Single substitutions in a nanobody modelled against a DUF3037 protein

A tryptophan, carried on a helix with a leucine beside it, was the most distinctive residue of the site examined on this DUF3037 domain-containing protein from Actinomycetes. The site also included an alanine-rich helix bearing several charged side chains and a loop containing a proline. All structures were predicted, and the effect of each change was judged from the modelled interface, with nothing measured by experiment.

Target sequence: MTRDVYEYAVIRVVPKVERGELINAGVLLYCQPRDYLCARVGLDPVRLRALDPHADVDAVCRALEAYELACGERSGPLAGEPLGGRFRWLTAPRSTIVQTGPVHAGLTTDPDTELARLFDKLVRV

Starting nanobody (VHH) sequence: QVQLVESGGGLVQPGRSLRLSCAASGYTISISPVAWYRQAPGKQRELVASIFADVLIKYADSVKGRFTISRDNGKNTVYLQMNSLKPEDTAVYYCNVNFGKYWGQGTQVTVSS

This is the structural model for those sequences.
């Protein structure tokens, strides 16, 4: 099996942007040779409330869900946006409560398996 | 509970303007994708305008240059400014968040001479 280059970023929650404290809550992965873009999200509400006792956990979960939905969006607002373009603006630097970290590169024979591996390694506690 | 309430529709003459509002509760629009759709009688619902992450703004070709989507994060409200209205803009306009996940009940816009 040929190993293909992929790019990924952690999706993170920064409940008070000015404080810079964060938790990892997902992984977004793009593999151009496989025409693959996907995200997996998962929020630990105990960790979020430890950083911000007043956090609206449901609102944060819904914002995280947007990353998963953006990857598969075919007929709505992202119709006609190629997967690489979606990855670039999903990973653009932002000072928002839900944002990505830096983009990293790797090699894989199966981007779907790699996404699961990264999620388990970087998001699960 | 996510609730989206559209307002600002009405009956107007061609060439006039309307501003639609979508007030959200139970949902934070500043961190989420928001779109306006419209549905004319006997037609499928179509995308009119969308905004995601303040940087990806899209318009249907039929409304480019005439309509502007914006939001006020302090009021948790999304707007659609509709200028130079035409009879073909007649439809029920719907607010949508999260790529089709949550919908408002819609507001009627009728453009008639």
């Amino acid at each position: 099996m040929t190993r293909d280059v992929y790019e990924y970023a952690v999706i993170r929650v920064v409940p008070k942007v000015e404080r810079g404290e964060l938790i990892n809550a997902g992984v977004l992965l793009y593999c151009q040779p496989r025409d693959y873009l996907c995200a997996r999200v998962g929020l630990d509400p105990v960790r979020l409330r430890a950083l911000d006792p007043h956090a609206d956990v449901d609102a944060v979960c819904r914002a995280l869900e947007a990353y998963e939905l953006a990857c598969g969006e075919r007929s709505g607002p992202l119709a006609g946006e190629p997967l690489g373009g979606r990855f670039r603006w999903l990973t653009a630097p932002r000072s928002t409560i839900v944002q990505t970290g830096p983009v990293h590169a790797g090699l894989t024979t199966d981007p779907d398996t790699e996404l699961a591996r990264l999620f388990d390694k970087l998001v699960r506690v | 509970q996510v609730q989206l309430v559209e307002s600002g529709g009405g009956l107007v003459q061609p060439g006039r303007s309307l501003r639609l509002s979508c007030a959200a509760s139970g949902y934070t629009i500043s961190i989420s994708p928001v779109a306006w759709y419209r549905q004319a009688p006997g037609k499928q619902r179509e995308l009119v305008a969308s905004i995601f992450a303040d940087v990806l703004i899209k318009y249907a070709d039929s409304v480019k240059g005439r309509f502007t989507i914006s939001r006020d994060n302090g009021k948790n409200t999304v707007y659609l400014q509709m200028n130079s209205l035409k009879p073909e803009d007649t439809a029920v306009y719907y607010c949508n968040v999260n790529f089709g996940k949550y919908w408002g009940q819609g507001t009627q816009v009728t453009v008639s001479s």

Residues were numbered sequentially along each chain, without an antibody numbering scheme. In the starting model, the binder's first complementarity-determining region (CDR1) lay along the target helix at Arg62, Ala63 and Ala66. CDR2 faced the target's Pro77, Glu81, Trp89, Leu90 and Arg94, while CDR3 spanned the helix and the Pro77 loop. Each trial made one change to the parent sequence, meaning the best design at that point.

Trial 1. Leucine in place of Ala53, in CDR2, outperformed the starting design in silico. Alanine had rested against the target's Arg94. Leucine kept that contact, reached the target's Leu90 and formed a hydrogen bond to Arg94 through its own backbone. The longer side chain probably covered nonpolar surface that a methyl group could not reach, and the change was carried forward.

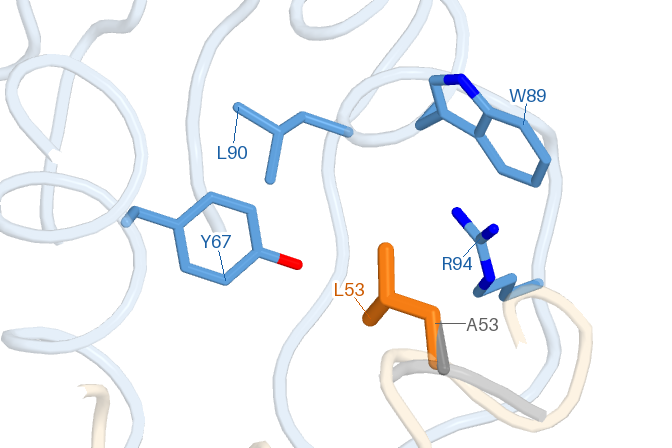
Leucine (orange) in place of Ala53 (gray), with the target's Tyr67, Trp89, Leu90 and Arg94 (blue). Only one of the repeated predictions is pictured each time, with dashes for its possible hydrogen bonds; the text follows the consensus of the predictions, so the two can differ.

Trial 2. Arginine in place of Lys58, in CDR2, was computed to be unfavorable. Both residues formed a salt bridge with the target's Glu81 and a hydrogen bond to the backbone of its Pro77. The differences lay elsewhere, as the binder's Asn98 lost its hydrogen bond to the target's Arg62 backbone and its contact with Ala66. Accommodating the broader guanidinium group may have disturbed CDR3, although the local contacts offered no explanation. Lysine was retained.

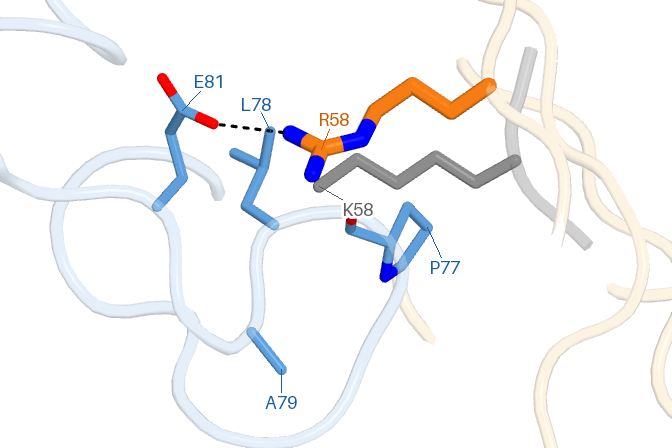
Arginine in place of Lys58, beside the target's Pro77, Leu78, Ala79 and Glu81.

Trial 3. With leucine in place of Ser32, in CDR1, the design outperformed the parent sequence in silico. Serine had only grazed the target's Ala63, whereas leucine lay against both Ala63 and Arg62. The binder's Thr28 gained a hydrogen bond to the target's Asp56 and its Ile31 reached Ala59, while its Gly26 lost a backbone hydrogen bond to Arg62. Alanines leave a helix face low and nonpolar, which plausibly suited a protruding aliphatic group. Leu32 entered the parent sequence.

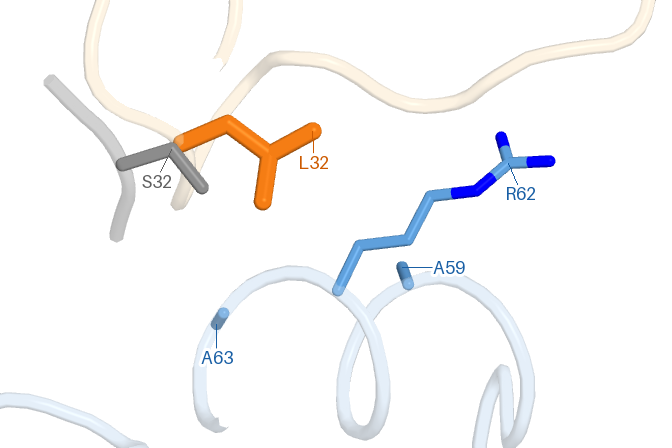
Leucine in place of Ser32, with the target's Ala59, Arg62 and Ala63.

Trial 4. Valine in place of Ser50, at the base of CDR2, underperformed in silico. Either residue touched the target's Pro77, so the added nonpolar bulk brought no new partner. CDR2 picked up contacts with the target's Tyr67 and Thr96, but the binder's Leu53 left Arg94, and its Asn98 lost both a hydrogen bond to Glu65 and contact with Leu69. The branched side chain may have altered how the binder sat against the proline. Serine was kept.

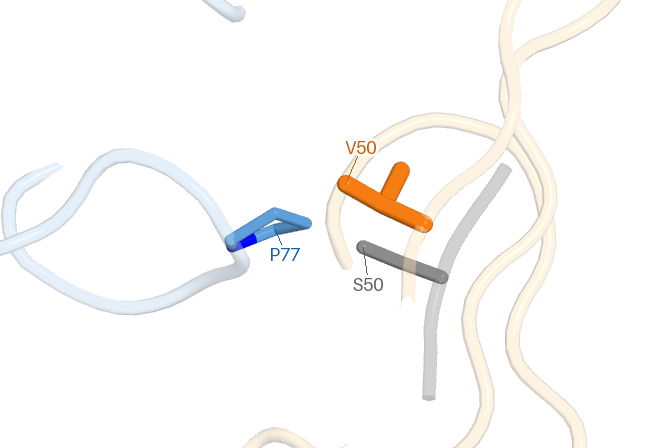
Valine in place of Ser50, next to the target's Pro77.

Trial 5. Glutamate in place of Leu32, in CDR1, was computed to be strongly unfavorable. Leucine had covered the target's Arg62 and Ala63, but with glutamate the complex could not be modelled with confidence, so no new contacts could be assigned. The nearby arginine might have seemed a suitable partner for an acid. The result suggested instead that this position faced nonpolar surface, where a carboxylate would be costly to remove from water. Leucine remained.

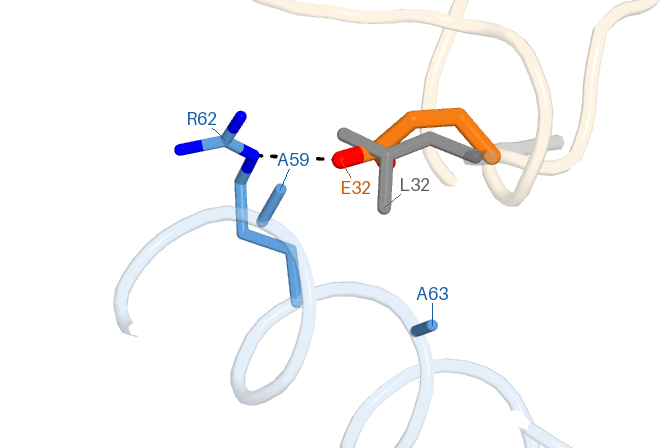
Glutamate in place of Leu32, with the target's Ala59, Arg62 and Ala63.

Trial 6. Lysine in place of Tyr27, in CDR1, performed about as well as the parent sequence in silico. The tyrosine had leaned on the target's Arg62, and the lysine turned to form a salt bridge with its Asp58. The binder's Tyr102 gained a hydrogen bond to the target's Glu65, while its Thr28 lost the one to Asp56. These exchanges appeared to cancel, perhaps because an ion pair at the edge of an interface competes with water. The change was not adopted.

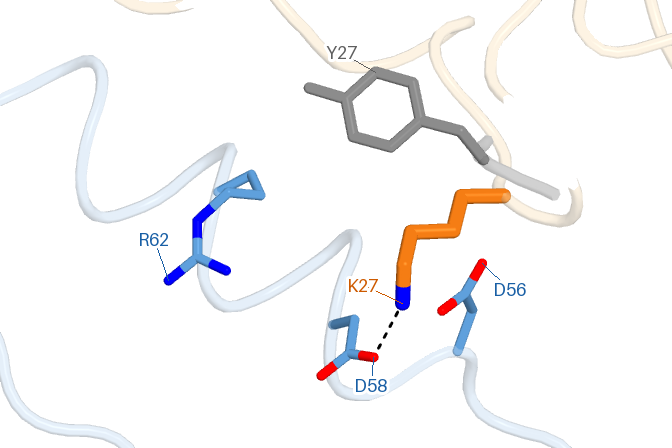
Lysine in place of Tyr27, near the target's Asp56, Asp58 and Arg62.

Trial 7. Glycine in place of Leu32, in CDR1, was computed to be unfavorable. The packing against the target's Arg62 and Ala63 disappeared, and glycine made no consistent contact. The neighboring gains of trial 3 were also reversed, with the binder's Thr28 and Ile31 releasing the target's Asp56 and Ala59 and the Gly26 hydrogen bond to Arg62 returning. Since serine, glutamate and glycine all fell short of leucine, nonpolar bulk seemed to be what mattered here. Leu32 was retained.

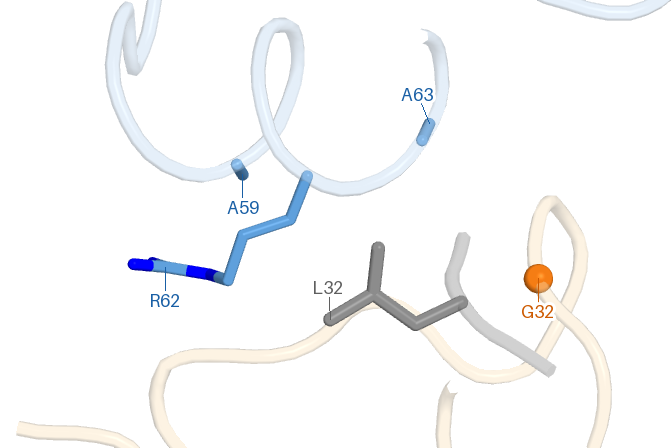
Glycine in place of Leu32, opposite the target's Ala59, Arg62 and Ala63.

Trial 8. Histidine in place of Lys58, in CDR2, was computed to be roughly neutral. In the model of this parent sequence, the lysine only brushed the target's Pro77, Leu78 and Glu81, and the shorter histidine had no persistent partner. There was apparently little to lose. Taken with the arginine result, this suggested that a positive charge here was not in itself an advantage. Lysine stayed in the parent sequence.

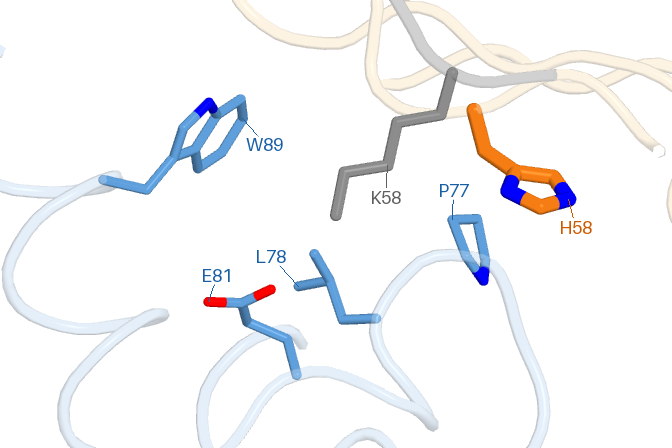
Histidine in place of Lys58, with the target's Pro77, Leu78, Glu81 and Trp89.

Trial 9. Lysine in place of Ser50, at the base of CDR2, underperformed by a wide margin in silico. Serine had sat against the target's Pro77, whereas the lysine variant yielded no reliable binding arrangement. A long, charged side chain was probably difficult to accommodate against a proline ring, which offered no compensating charge, although there was no dependable model in which to check this. The change was discarded.

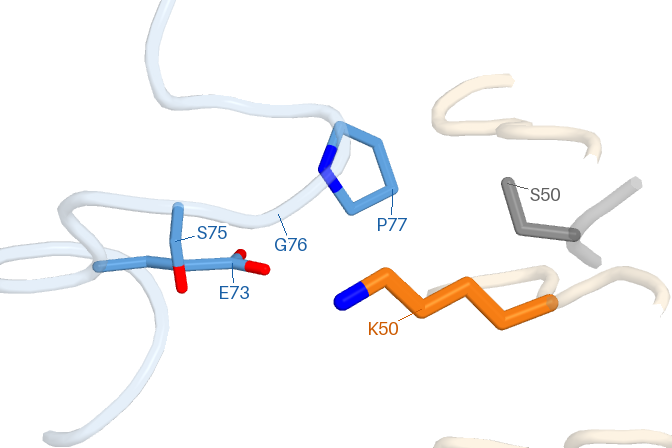
Lysine in place of Ser50, by the target's Glu73, Ser75, Gly76 and Pro77.

Trial 10. Alanine in place of Pro33, in CDR1, was computed to be favorable. Proline had touched the target's Ala66, but alanine contacted Pro77, and the binder's Leu32 took over Ala66. The binder's Ile29 reached the target's Ala59 and Ile97, while its Ile31 left Ala59 and Ala63 and its Thr28 lost the hydrogen bond to Asp56. Removing the proline's backbone constraint may have allowed CDR1 to settle differently along the helix. Ala33 was carried forward.

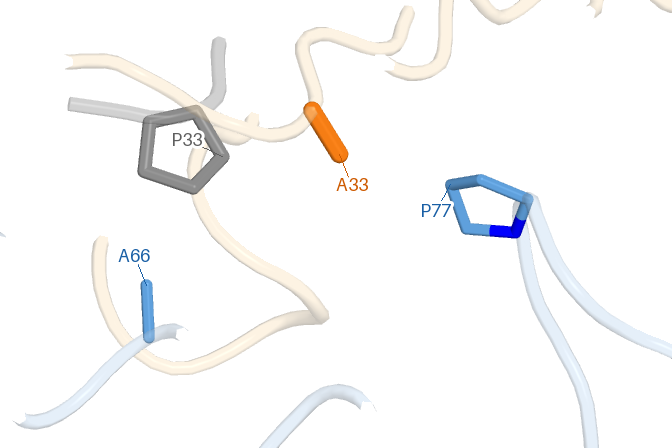
Alanine in place of Pro33, with the target's Ala66 and Pro77.

Trial 11. With leucine in place of Phe52, in CDR2, the design greatly underperformed in silico. The phenyl ring had packed against the target's Leu78, Trp89 and Leu90. Leucine kept Leu78 and Trp89 and touched Pro77, but no longer reached Leu90. Among other shifts, the binder's Asp54 lost a salt bridge with the target's Arg94, and its Ala33 left Pro77. Hydrophobic character alone was insufficient, probably because this patch needed the length and flat face of an aromatic ring. Phenylalanine was kept.

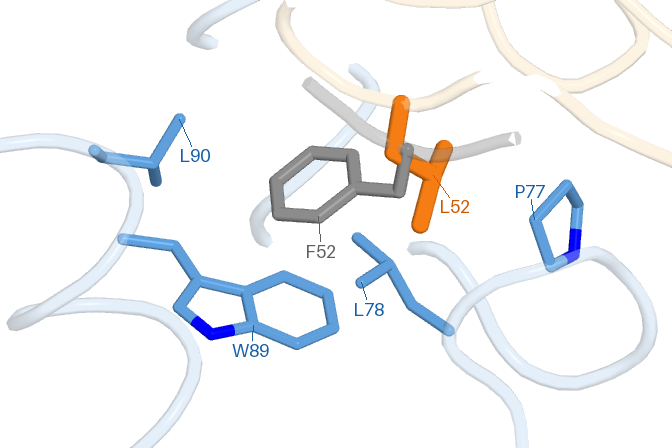
Leucine in place of Phe52, among the target's Pro77, Leu78, Trp89 and Leu90.

Trial 12. Leucine in place of Ile29, in CDR1, made little difference in silico. Isoleucine had touched the target's Ala59, Val60 and Ile97, whereas leucine held no stable contact. That this loss cost so little suggested that the packing was peripheral, and showed that a contact seen in a model need not contribute much. The parent sequence was left unchanged.

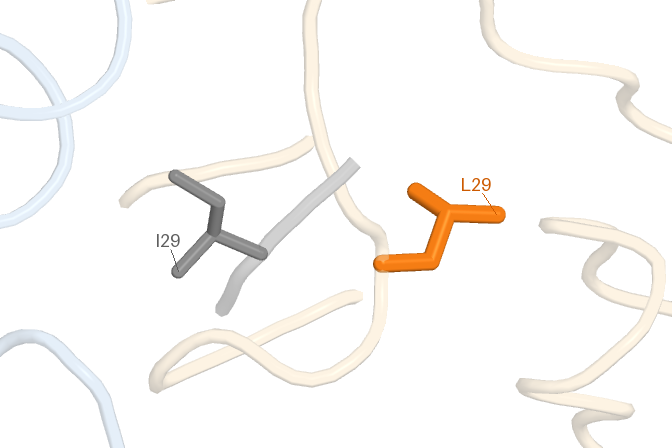
Leucine in place of Ile29, with the earlier binder superimposed on the new pose and no target residue near enough to be drawn.

Trial 13. Tryptophan in place of Tyr102, in CDR3, outperformed the parent sequence in silico. Tyrosine had packed against the target's Arg62 and hydrogen-bonded to Arg62 and Glu65. Tryptophan gave up those bonds but covered both Arg62 and Ala59. The binder's Tyr27 moved from Arg62 to the target's Ala55 and Asp56, and its Gln1 gained a backbone hydrogen bond to Asp56. Meanwhile, its Ile29 left Ile97 and its Lys58 lost a hydrogen bond to the Pro77 backbone. A broad indole ring against arginine and alanine was apparently worth more than the polar contacts it replaced, and Trp102 was adopted.

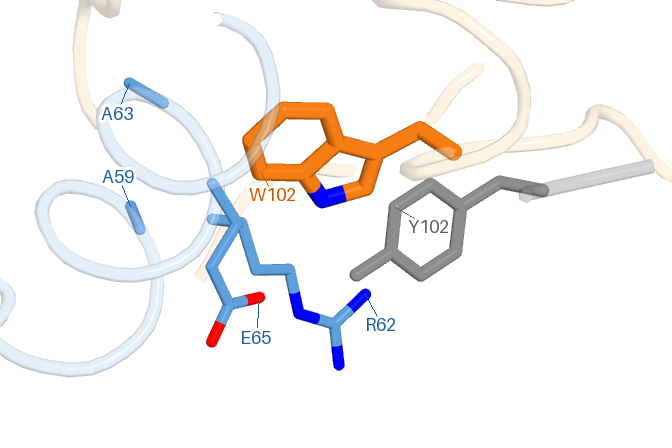
Tryptophan in place of Tyr102, with the target's Ala59, Arg62, Ala63 and Glu65.

Trial 14. Proline in place of Ser50, at the base of CDR2, was computed to be highly unfavorable. Contact with the target's Pro77 persisted, but the binder shifted on the target. Its Gln1 and Tyr27 lost their hold on the target's Ala55–Asp56 segment, and new contacts from Val2, Tyr27 and Thr28 did not compensate. Proline lacks a backbone amide hydrogen and may have distorted the strand leading into CDR2, a different problem from added bulk or charge. Serine was retained.

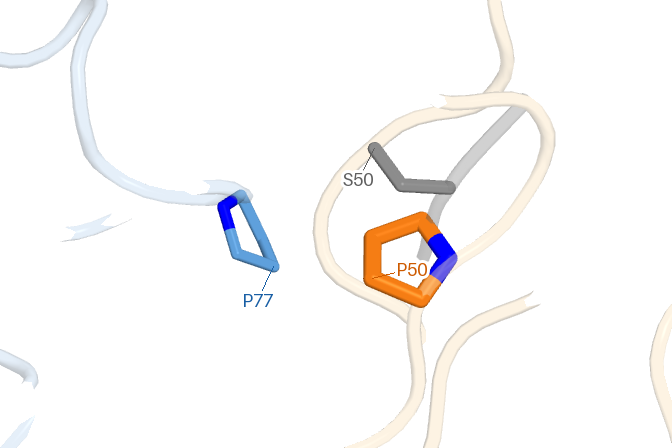
Proline in place of Ser50, facing the target's Pro77.

Trial 15. Tyrosine in place of Leu56, in CDR2, markedly underperformed in silico. Leucine had contacted the target's Glu81 and Trp89, and tyrosine kept only Trp89. The binder's Lys58 also lost its packing against Glu81, its Leu32 left Leu90, and its Ser30 lost a hydrogen bond to the backbone of Ile97. Although an aromatic ring can pair well with tryptophan, the longer, rigid side chain seemed to fit this space poorly and loosen contacts as far away as CDR1. The change was rejected.

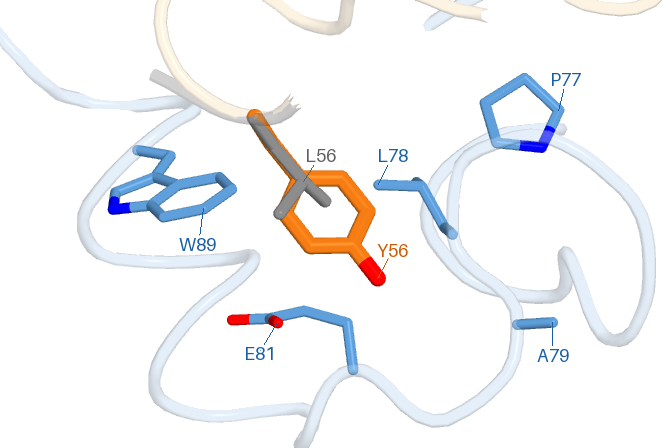
Tyrosine in place of Leu56, with the target's Pro77, Leu78, Ala79, Glu81 and Trp89.

Trial 16. Tryptophan in place of Phe99, in CDR3, was computed to be very unfavorable. Phenylalanine had occupied the space between the target's helix (Ala66, Leu69 and Ala70) and loop (Glu73, Pro77 and Leu78). Tryptophan kept all these partners, reached Trp89 and added a hydrogen bond to the Ala66 backbone. However, the binder moved, its Gln1 and Tyr27 leaving the target's Ala55–Asp56 segment as Tyr27 and Ile31 met the helix. The larger ring probably fitted only at the expense of the wider interface. Phe99 remained.

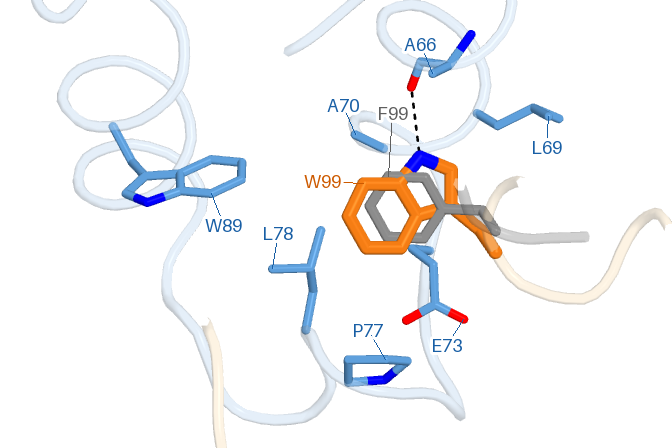
Tryptophan in place of Phe99, with the target's Ala66, Leu69, Ala70, Glu73, Pro77, Leu78 and Trp89.

Trial 17. Tyrosine in place of Ser50, at the base of CDR2, underperformed the parent sequence in silico. It extended serine's contact with the target's Pro77 to Leu78. Around it, the binder's Ala33 lost Pro77, its Leu47 moved from Gly76 to Pro77, and its Lys58 traded packing on Glu81 for a hydrogen bond to the Pro77 backbone. The ring may have crowded its neighbors, but it did less harm than lysine or proline, so size alone could not explain this position. Serine was kept.

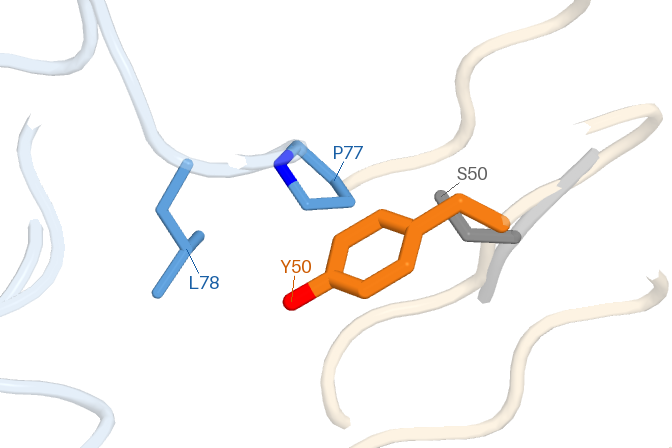
Tyrosine in place of Ser50, against the target's Pro77 and Leu78.

Trial 18. Glutamine in place of Trp102, in CDR3, was computed to be strongly unfavorable. Where the indole had covered the target's Ala59 and Arg62, glutamine scarcely reached Arg62. The binder shifted, and its Gln1 and Tyr27 lost their contacts with the target's Ala55–Asp56 segment, despite gains at its Thr28, Leu47 and Leu53. Together with the advantage of tryptophan over tyrosine, this suggested that a wide aromatic surface held this end of the interface in place. Tryptophan was retained.

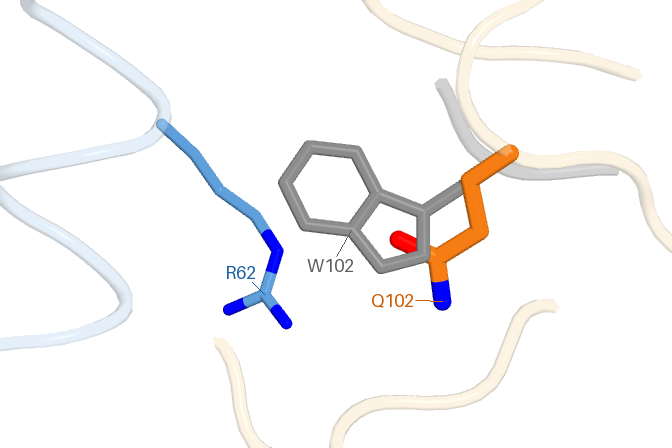
Glutamine in place of Trp102, near the target's Arg62, with the earlier binder superimposed on the new pose.

The best design overall came from trial 13 and carried leucine in place of Ser32, alanine in place of Pro33, leucine in place of Ala53 and tryptophan in place of Tyr102. It far outperformed the starting design in silico, and its interface was predicted with confidence.

Final sequence: QVQLVESGGGLVQPGRSLRLSCAASGYTISILAVAWYRQAPGKQRELVASIFLDVLIKYADSVKGRFTISRDNGKNTVYLQMNSLKPEDTAVYYCNVNFGKWWGQGTQVTVSS

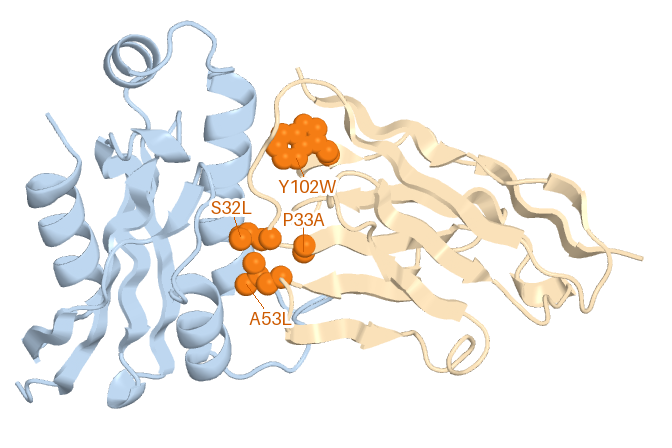
The final complex, with the target in pale blue, the binder in pale orange and the side chains that differ from the start as orange spheres.

The predictions favored a binder that covered the target's nonpolar surfaces with closely fitted side chains. Phenylalanine suited binder position 99, between the target's helix and Pro77 loop, and position 52, against Leu78, Trp89 and Leu90. Leucines at positions 53 and 56 completed the packing around the target's Trp89. Along the alanine-rich helix, the models preferred tryptophan at position 102, over Ala59 and Arg62, and leucine at position 32, which finally lay against Ala66, Tyr67 and Leu90. Opposite the target's Pro77, they favored alanine at position 33 and serine at position 50.

The binder's Lys58 and Lys101 formed modelled salt bridges with the target's Glu81 and Glu65, but histidine at position 58 had been neutral in an earlier parent sequence, and position 101 was not tested. Positions 27 and 29 each tolerated the one change tried. The predictions argued against charge or loss of bulk at position 32, any of the tested replacements for Ser50, arginine at 58, smaller nonaromatic residues at 52 or 102, and larger rings at 56 or 99. Additional local contacts were favored only when the rest of the interface accommodated them.